# Shaping a minibinder against SlmA

We begin with a 68-residue minibinder of three helices, set against the nucleoid occlusion factor SlmA from Micrococcales.

Target sequence: MTTAATAKRGPYAPTRKRREAIAAAVLELVDEIGHECVTTALVSKRSGVGETTVLYHFPTKDHLLVAALERIEDTQAEESGAYEEDTILDAEAFGALATVDLDDRRNRLFLMLRGQAATPDHPAAAHFAQRTARQIDLFARLIVHSQRVGRAHPGLDPVTTARQVIAVWDGLTQVWMSDPTFDVAPVLIDAIQRLTGQNLMEIQAMLSATSNSLRS

Starting design: SDSSDSLVDLILEFFDRSVERGDSEAFIAVFSFAMNFQPRPGDDDDDDEEDAAEQLRDLMRGFGFDVD

This is the structural model for those sequences.
Amino acid sequence: MTTAATAKRGPYAPTRKRREAIAAAVLELVDEIGHECVTTALVSKRSGVGETTVLYHFPTKDHLLVAALERIEDTQAEESGAYEEDTILDAEAFGALATVDLDDRRNRLFLMLRGQAATPDHPAAAHFAQRTARQIDLFARLIVHSQRVGRAHPGLDPVTTARQVIAVWDGLTQVWMSDPTFDVAPVLIDAIQRLTGQNLMEIQAMLSATSNSLRS
Amino acid sequence: SDSSDSLVDLILEFFDRSVERGDSEAFIAVFSFAMNFQPRPGDDDDDDEEDAAEQLRDLMRGFGFDVD
Repeated sequence: MTTAATAKRGPYAPTRKRREAIAAAVLELVDEIGHECVTTALVSKRSGVGETTVLYHFPTKDHLLVAALERIEDTQAEESGAYEEDTILDAEAFGALATVDLDDRRNRLFLMLRGQAATPDHPAAAHFAQRTARQIDLFARLIVHSQRVGRAHPGLDPVTTARQVIAVWDGLTQVWMSDPTFDVAPVLIDAIQRLTGQNLMEIQAMLSATSNSLRS
Repeated sequence: SDSSDSLVDLILEFFDRSVERGDSEAFIAVFSFAMNFQPRPGDDDDDDEEDAAEQLRDLMRGFGFDVD
């Protein structure tokens, strides 16, 4: 480990490579045996990194599991751009891009850490706070654009509406995992239309068209 | 502002096309894509959102949409 040149900023490249190797090992173990069975000792063996060094970088099992989740998300961002034009989307590829499957060990890891993120000072708390901030930013921009083109009510606060839309998605996907007998899409679409005021604006457009017709 | 408009336009376009086509799986995939979007470490400009826009086009192509 080189110390002098990087004391002022960011981790050293060897430190980042080591943390990445540890995270990769955790993810392999999650895929093979589930997050419930992961231990620091198994991570040490799989990564080839001494157990004391693993604990230095990741003081608890939950820190290791958050690192695996972050690696899943980084890998998904990179792999999504790799689809070929003639690739047929099958169930396995769809599962990597779409909603949670309860039989998937990666999805069980996500759900467990999401639940734990509400605990103060839990290692997942910062991860999910940053995730929520990114989601609010993107969805507020979607709402603002929809307002500009007349597809969301102009009186809505975009950030508040974004929070509501995100909450509906989070709640619906969690309920669906416990009861996979309903179709999420029409429920979500209906909720979005209500939250964005689209149904109210459709009524207003109908009343305006009726008034114009009566005058002509 | 400008880079966000490009990705935002595509997300909204594919939401609309998924609903018009009655393709619930495509709609959920677009929504999940938006929920899971994150810039890569070290990138914080138009390149991340242009990469994401191309990823979204690839996703929709897999659902049988004609993409530009």

Every structure and outcome here is a prediction, and none rests on a binding measurement. Residues named from 70 upward are the target's; lower numbers are the binder's.

The binder's second helix lays Phe27, Ile28, Phe31 and Met35 into a hydrophobic patch that includes Phe139, Trp169 and Leu188. The first helix runs along Leu138, Leu142 and His145, while the third reaches Ala77 and Ser80.

## 1. Ala29Leu, Pro39Arg, Arg61Leu

Of these three residues, only Pro39 reaches the target, grazing Arg134.

The modelled interaction hardly changes. Leu29 skims Phe94, Gly95 and Ala98, Leu61 stays clear, and Arg39 brings positive charge near Arg134 and Arg141. Small effects may cancel. We keep the starting design.

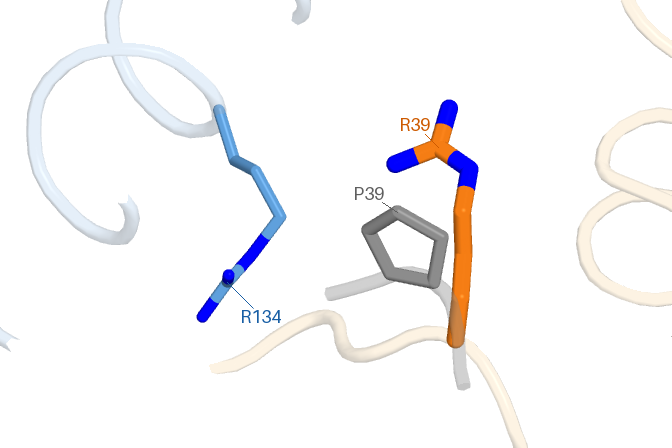
Pro39Arg beside Arg134, with the old side chain gray, the new one orange and the target blue. The close-ups each come from a single predicted structure, whose polar contacts are dashed; the description keeps to bonds found in a majority of the models.

## 2. Asp9Ser, Asp16Lys, Asp58Glu

Asp9 brushes His145, Asp16 forms a salt bridge with Arg151, and Asp58 skims the stretch from Ser80 to Tyr83.

Predicted binding holds level, so none is kept. Ser9 still brushes His145, Glu58 grazes Glu84, and Lys16 lies against Arg151. The salt bridge seems dispensable here, perhaps because water competes for exposed charges.

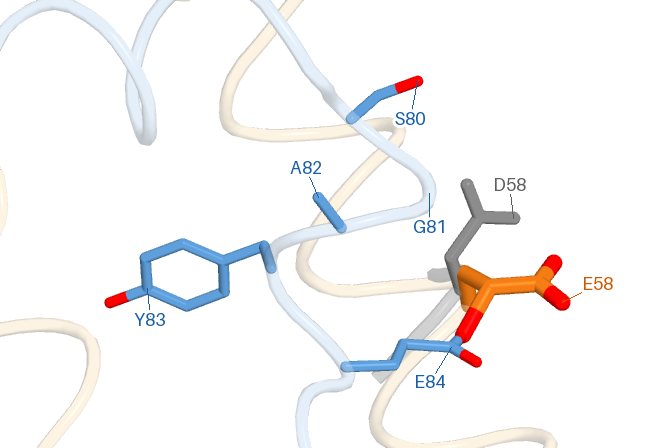
Asp58Glu with the target's Ser80 through Glu84.

## 3. Leu7Ala, Asn36Ala, Gln55His

Leu7 just reaches Leu138. Asn36 hydrogen-bonds to Arg131, and Gln55 to the backbone of Ala77, while also touching Ser80.

The modelled interaction gets weaker, and we drop the variant. Both alanines lose contact, His55 rests against Ser80 and Tyr83, and Ser32 loses packing with Ala98 and Trp169. The missing hydrogen bonds are a plausible cause, though no substitution is tested alone.

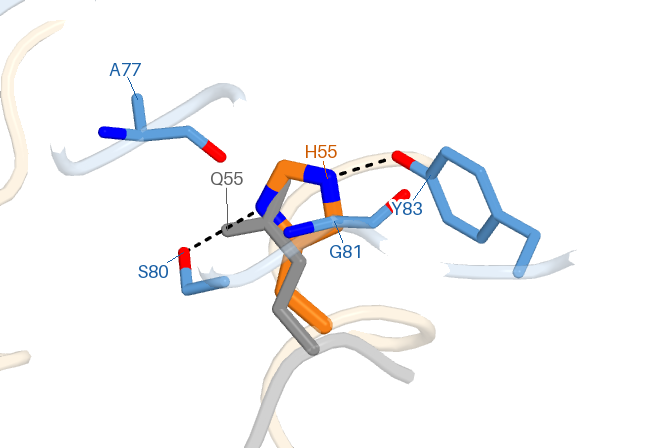
Gln55His with Ala77, Ser80, Gly81 and Tyr83.

## 4. Phe63Leu

Phe63, in the third helix, has no lasting contact with the target.

The prediction is essentially unchanged. Leu63 also stays away, so the interface probably cannot tell the two apart. Phenylalanine remains.

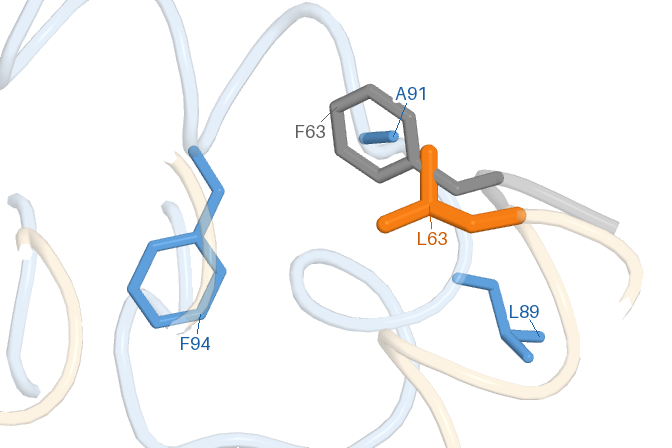
Phe63Leu with Leu89, Ala91 and Phe94.

## 5. Leu12Ala, Glu25Lys, Pro39Ala

Leu12 leans on Leu142 and His145, Glu25 is out of contact, and Pro39 grazes Arg134.

This is a predicted gain, and the variant becomes the running best. Ala12 keeps His145, Lys25 reaches Ala91, and Ala39 still grazes Arg134. Phe27 picks up Ile192, although Ile28, Ser32 and Gln38 lose some packing. Less bulk at 12 may let the helices settle, but the three substitutions cannot be separated here.

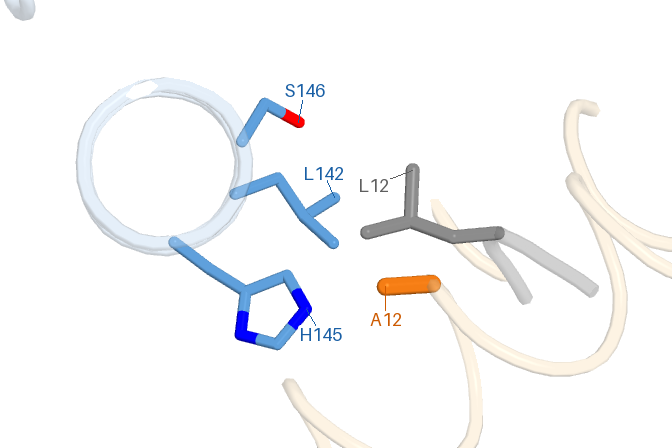
Leu12Ala with Leu142, His145 and Ser146.

## 6. Val19Gly, Gln38Ala, Gly62Ala

Val19 and Gly62 make no regular contact, and Gln38 now only brushes Glu73 and Arg134.

The modelled interaction gets stronger, and all three go forward. The binder shifts: Ala38 nestles against Gln135 and Leu138, Ala39 meets Arg131, and the backbone at 38, 39 and 40 hydrogen-bonds to Arg134. Ala62 skims Tyr83 through Glu85, while Gly19 stays clear. Asp9 and Asn36 lose hydrogen bonds to His145 and Arg131.

A helix's end exposes carbonyl oxygens that suit arginine, and a short side chain at 38 may let them approach. The credit, though, belongs to the set.

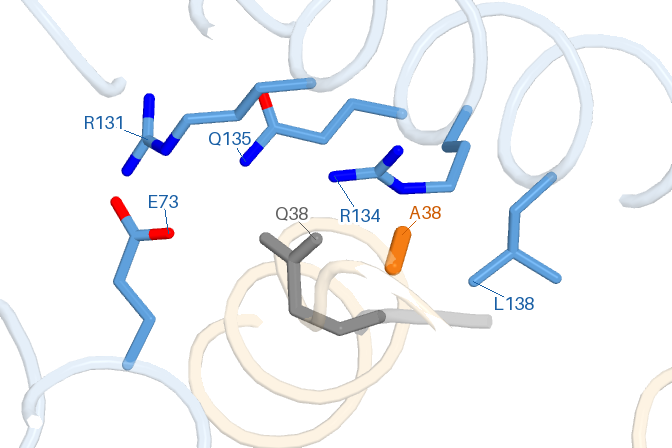
Gln38Ala among Glu73, Arg131, Arg134, Gln135 and Leu138.

## 7. Asp58Ser

Asp58 makes only glancing contact with Gly81.

We see neither a predicted gain nor a loss. Ser58 meets Tyr83 while Phe63 leaves Ile88, possibly an even trade. Aspartate stays.

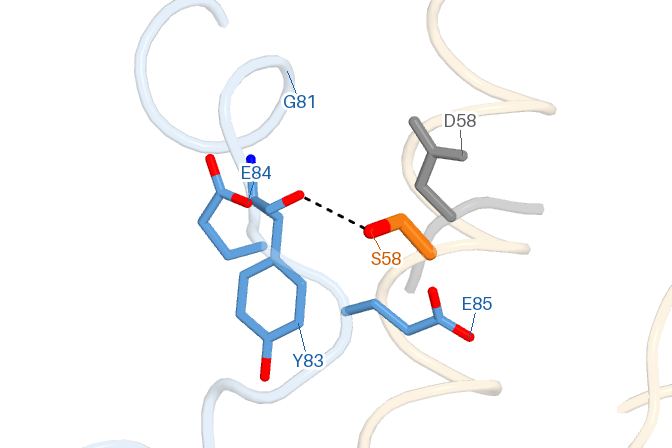
Asp58Ser with Gly81, Tyr83, Glu84 and Glu85.

## 8. Asp5Glu, Ala12Leu, Ser32Ala

Asp5 is out of contact and Ala12 touches His145. Ser32 sits against Trp169 and hydrogen-bonds to the backbone of Leu97.

The result is a predicted loss, so the running best stands. Glu5 grazes Arg148, Leu12 regains Leu142, and Ile11 leaves Leu138. Ala32 touches Leu97 and Trp169 but has no hydroxyl, and Asn36 takes over the bond to Leu97. Bulk at 12 or the lost hydroxyl could be responsible.

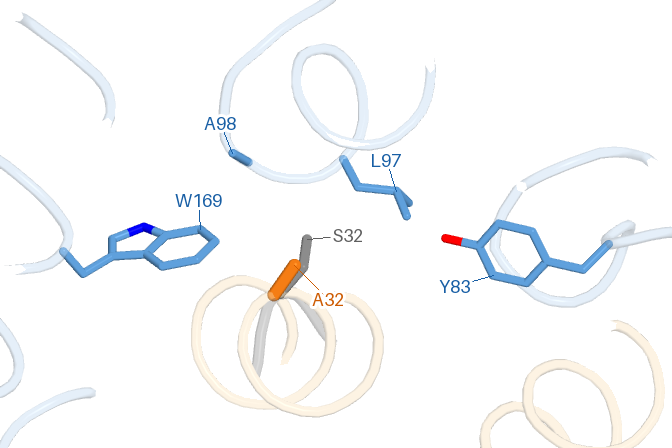
Ser32Ala with Tyr83, Leu97, Ala98 and Trp169.

## 9. Phe15Leu

Phe15 lightly touches Leu142.

Modelled binding stays about where it was. Leu15 falls short of the target, Ile11 leaves Leu138, and Asp9 meets His145. The ring apparently contributes little, and the substitution is not kept.

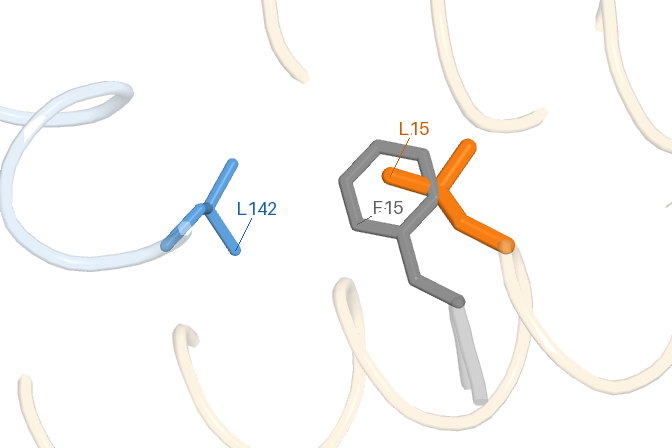
Phe15Leu beside Leu142.

## 10. Ile28Leu, Arg40Ser, Phe63Ala

Ile28 sits among Phe94, Trp169, Ala185 and Leu188. Arg40 touches Ala77 and bonds to Arg134 through its backbone, and Phe63 rests on Ile88.

The predicted interaction is much the same, and we move on without them. The binder shifts, with Leu28 keeping Trp169 and Ala185 and reaching Ala98 and Thr99, and Ala63 meeting Phe94. Ser40 retains the backbone bond, which plausibly explains why the arginine can be spared.

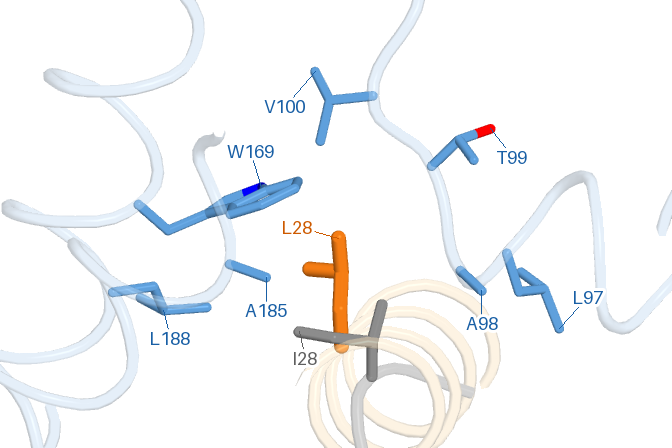
Ile28Leu with Leu97 through Val100, Trp169, Ala185 and Leu188.

## 11. Ala12Leu

Now position 12 changes alone, from an alanine whose methyl group touches His145.

The modelled interaction weakens, so alanine stays. Leu12 reaches Leu142 as well as His145, Val8 and Asp9 engage His145, and Ile11 leaves Leu138. That last contact also vanished harmlessly with Phe15Leu, so contacts alone do not explain the result. Leucine may wedge the helix into a poorer position, which would also fit variants 5 and 8.

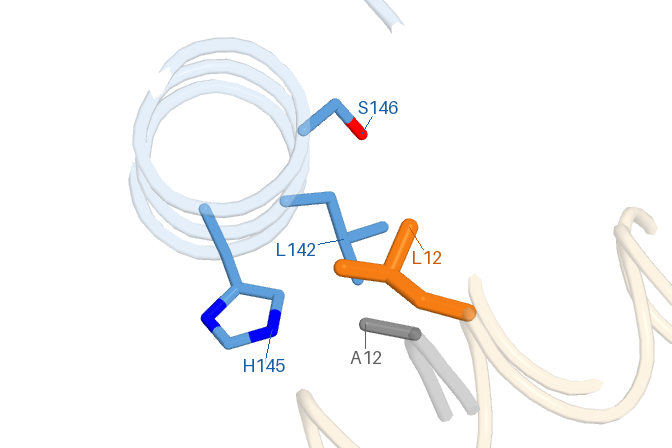
Ala12Leu with Leu142, His145 and Ser146.

## 12. Lys25Arg, Ile28Leu, Ser32Asn

Lys25 now grazes Asp90. Ile28 occupies its hydrophobic site by Trp169, and Ser32 touches Trp169 and bonds to Leu97.

There is no appreciable predicted change, and nothing is adopted. Arg25 skims Ala91 and Glu92, Leu28 holds Trp169 and Ala185, and Asn32 moves to Phe94. Serine's hydrogen bond therefore seems not to be essential.

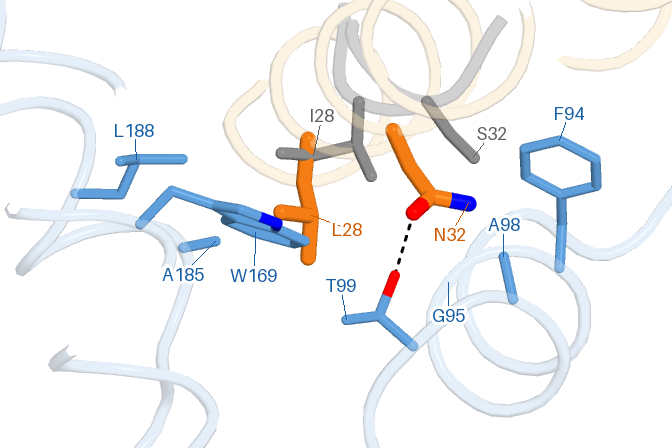
Ile28Leu and Ser32Asn near Phe94, Ala98, Trp169, Ala185 and Leu188.

## 13. Phe31Ile, Asn36Gln, Asp43Ser

Phe31 lies among Phe139, Val165, Trp169 and Ile192. Asn36 touches Gln76 and hydrogen-bonds to Ser80, while Asp43 is off the interface.

Predicted binding falls, and the variant is set aside. Ile31 no longer reaches Val165, Gln36 bonds to the Leu97 backbone instead, and Ser43 brushes Arg134. A short, branched side chain probably fills the pocket less well than a ring, although the other substitutions may contribute.

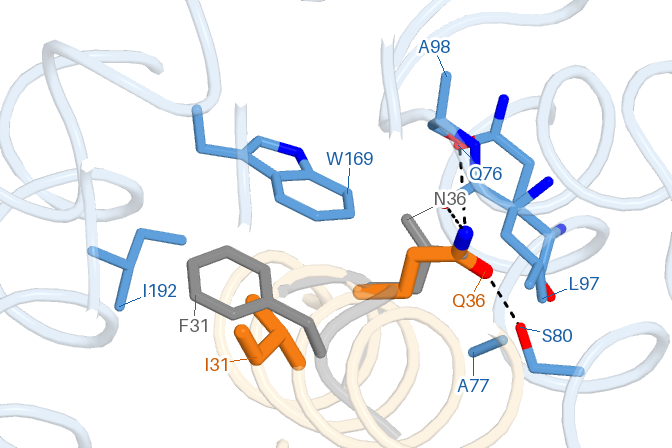
Phe31Ile and Asn36Gln with Gln76, Ser80, Leu97, Trp169 and Ile192.

## 14. Lys25Val

Lys25 has only its passing contact with Asp90.

Here the modelled interaction strengthens, giving a new running best. Val25 tucks against Thr87, Leu89 and Leu97. Ile28 gains Leu97 and Ile189, and Asp16 bonds to His145, while Arg40 and Phe63 leave Ala77 and Ile88. Valine likely extends the hydrophobic core in a way that charged glutamate, lysine and arginine do not.

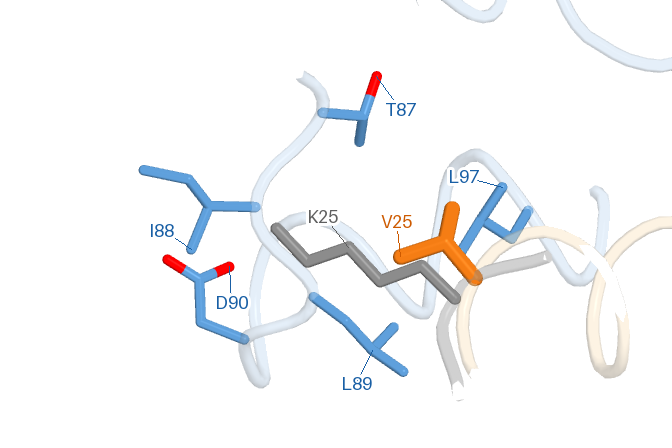
Lys25Val with Thr87 through Asp90 and Leu97.

## 15. Ala39Leu

Ala39 sits against Arg131, its backbone bonded to Arg134.

The substitution brings a predicted loss and is discarded. Leu39 touches Glu73 and Arg131, but the backbone bond disappears, as do contacts of Ile11 with Leu138, Asp16 with His145 and Val25 with Thr87. In this pose, extra bulk probably displaces the helix end.

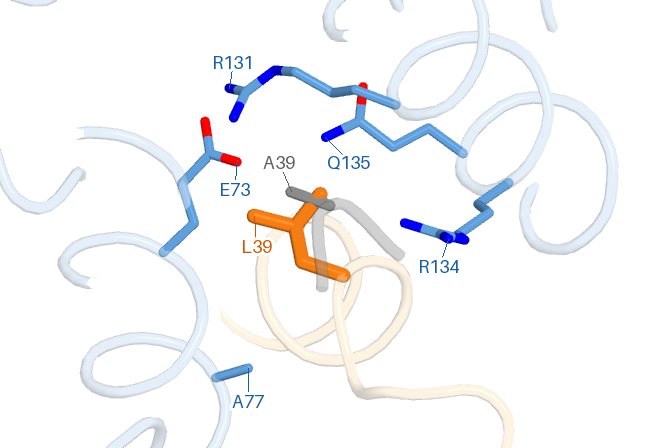
Ala39Leu among Glu73, Ala77, Arg131, Arg134 and Gln135.

## The resulting design

The overall best is variant 14, carrying Leu12Ala, Val19Gly, Glu25Val, Gln38Ala, Pro39Ala and Gly62Ala. Its predicted interaction is far stronger than the starting design's, and the interface is modelled with confidence.

Final sequence: SDSSDSLVDLIAEFFDRSGERGDSVAFIAVFSFAMNFAARPGDDDDDDEEDAAEQLRDLMRAFGFDVD

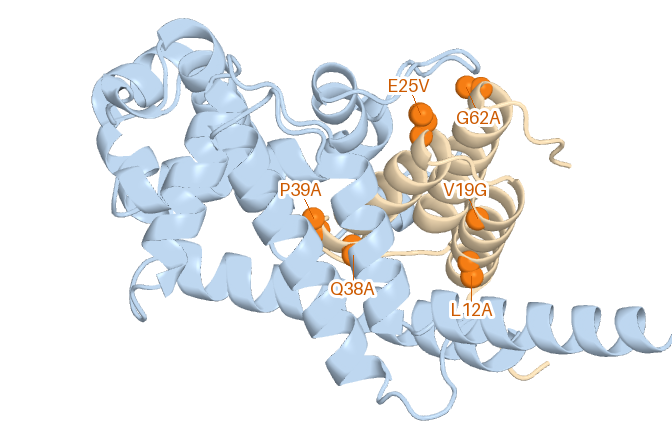
The final complex, target pale blue and binder pale orange, with side chains that differ from the start as orange spheres.

## What this target asks for

The predictions favor a hydrophobic face on the second helix. Phe27, Ile28, Phe31 and Met35 carry it, against Phe139, Trp169 and their neighbors, though Phe27 and Met35 are never varied. Valine at 25 extends that face toward Leu89 and Leu97. Position 28 appears to accept leucine, while 31 is best left aromatic on our limited evidence.

They also favor small side chains where the binder comes close: alanine at 12 against His145, and alanines at 38 and 39, where the backbone meets Arg134. The salt bridge at 16 and the side chains tried at 15, 58 and 63 seem to matter little.

What they advise against is charge at 25 in place of valine, and leucine at 12 or 39, where the larger side chain reaches another target residue yet weakens the modelled interaction.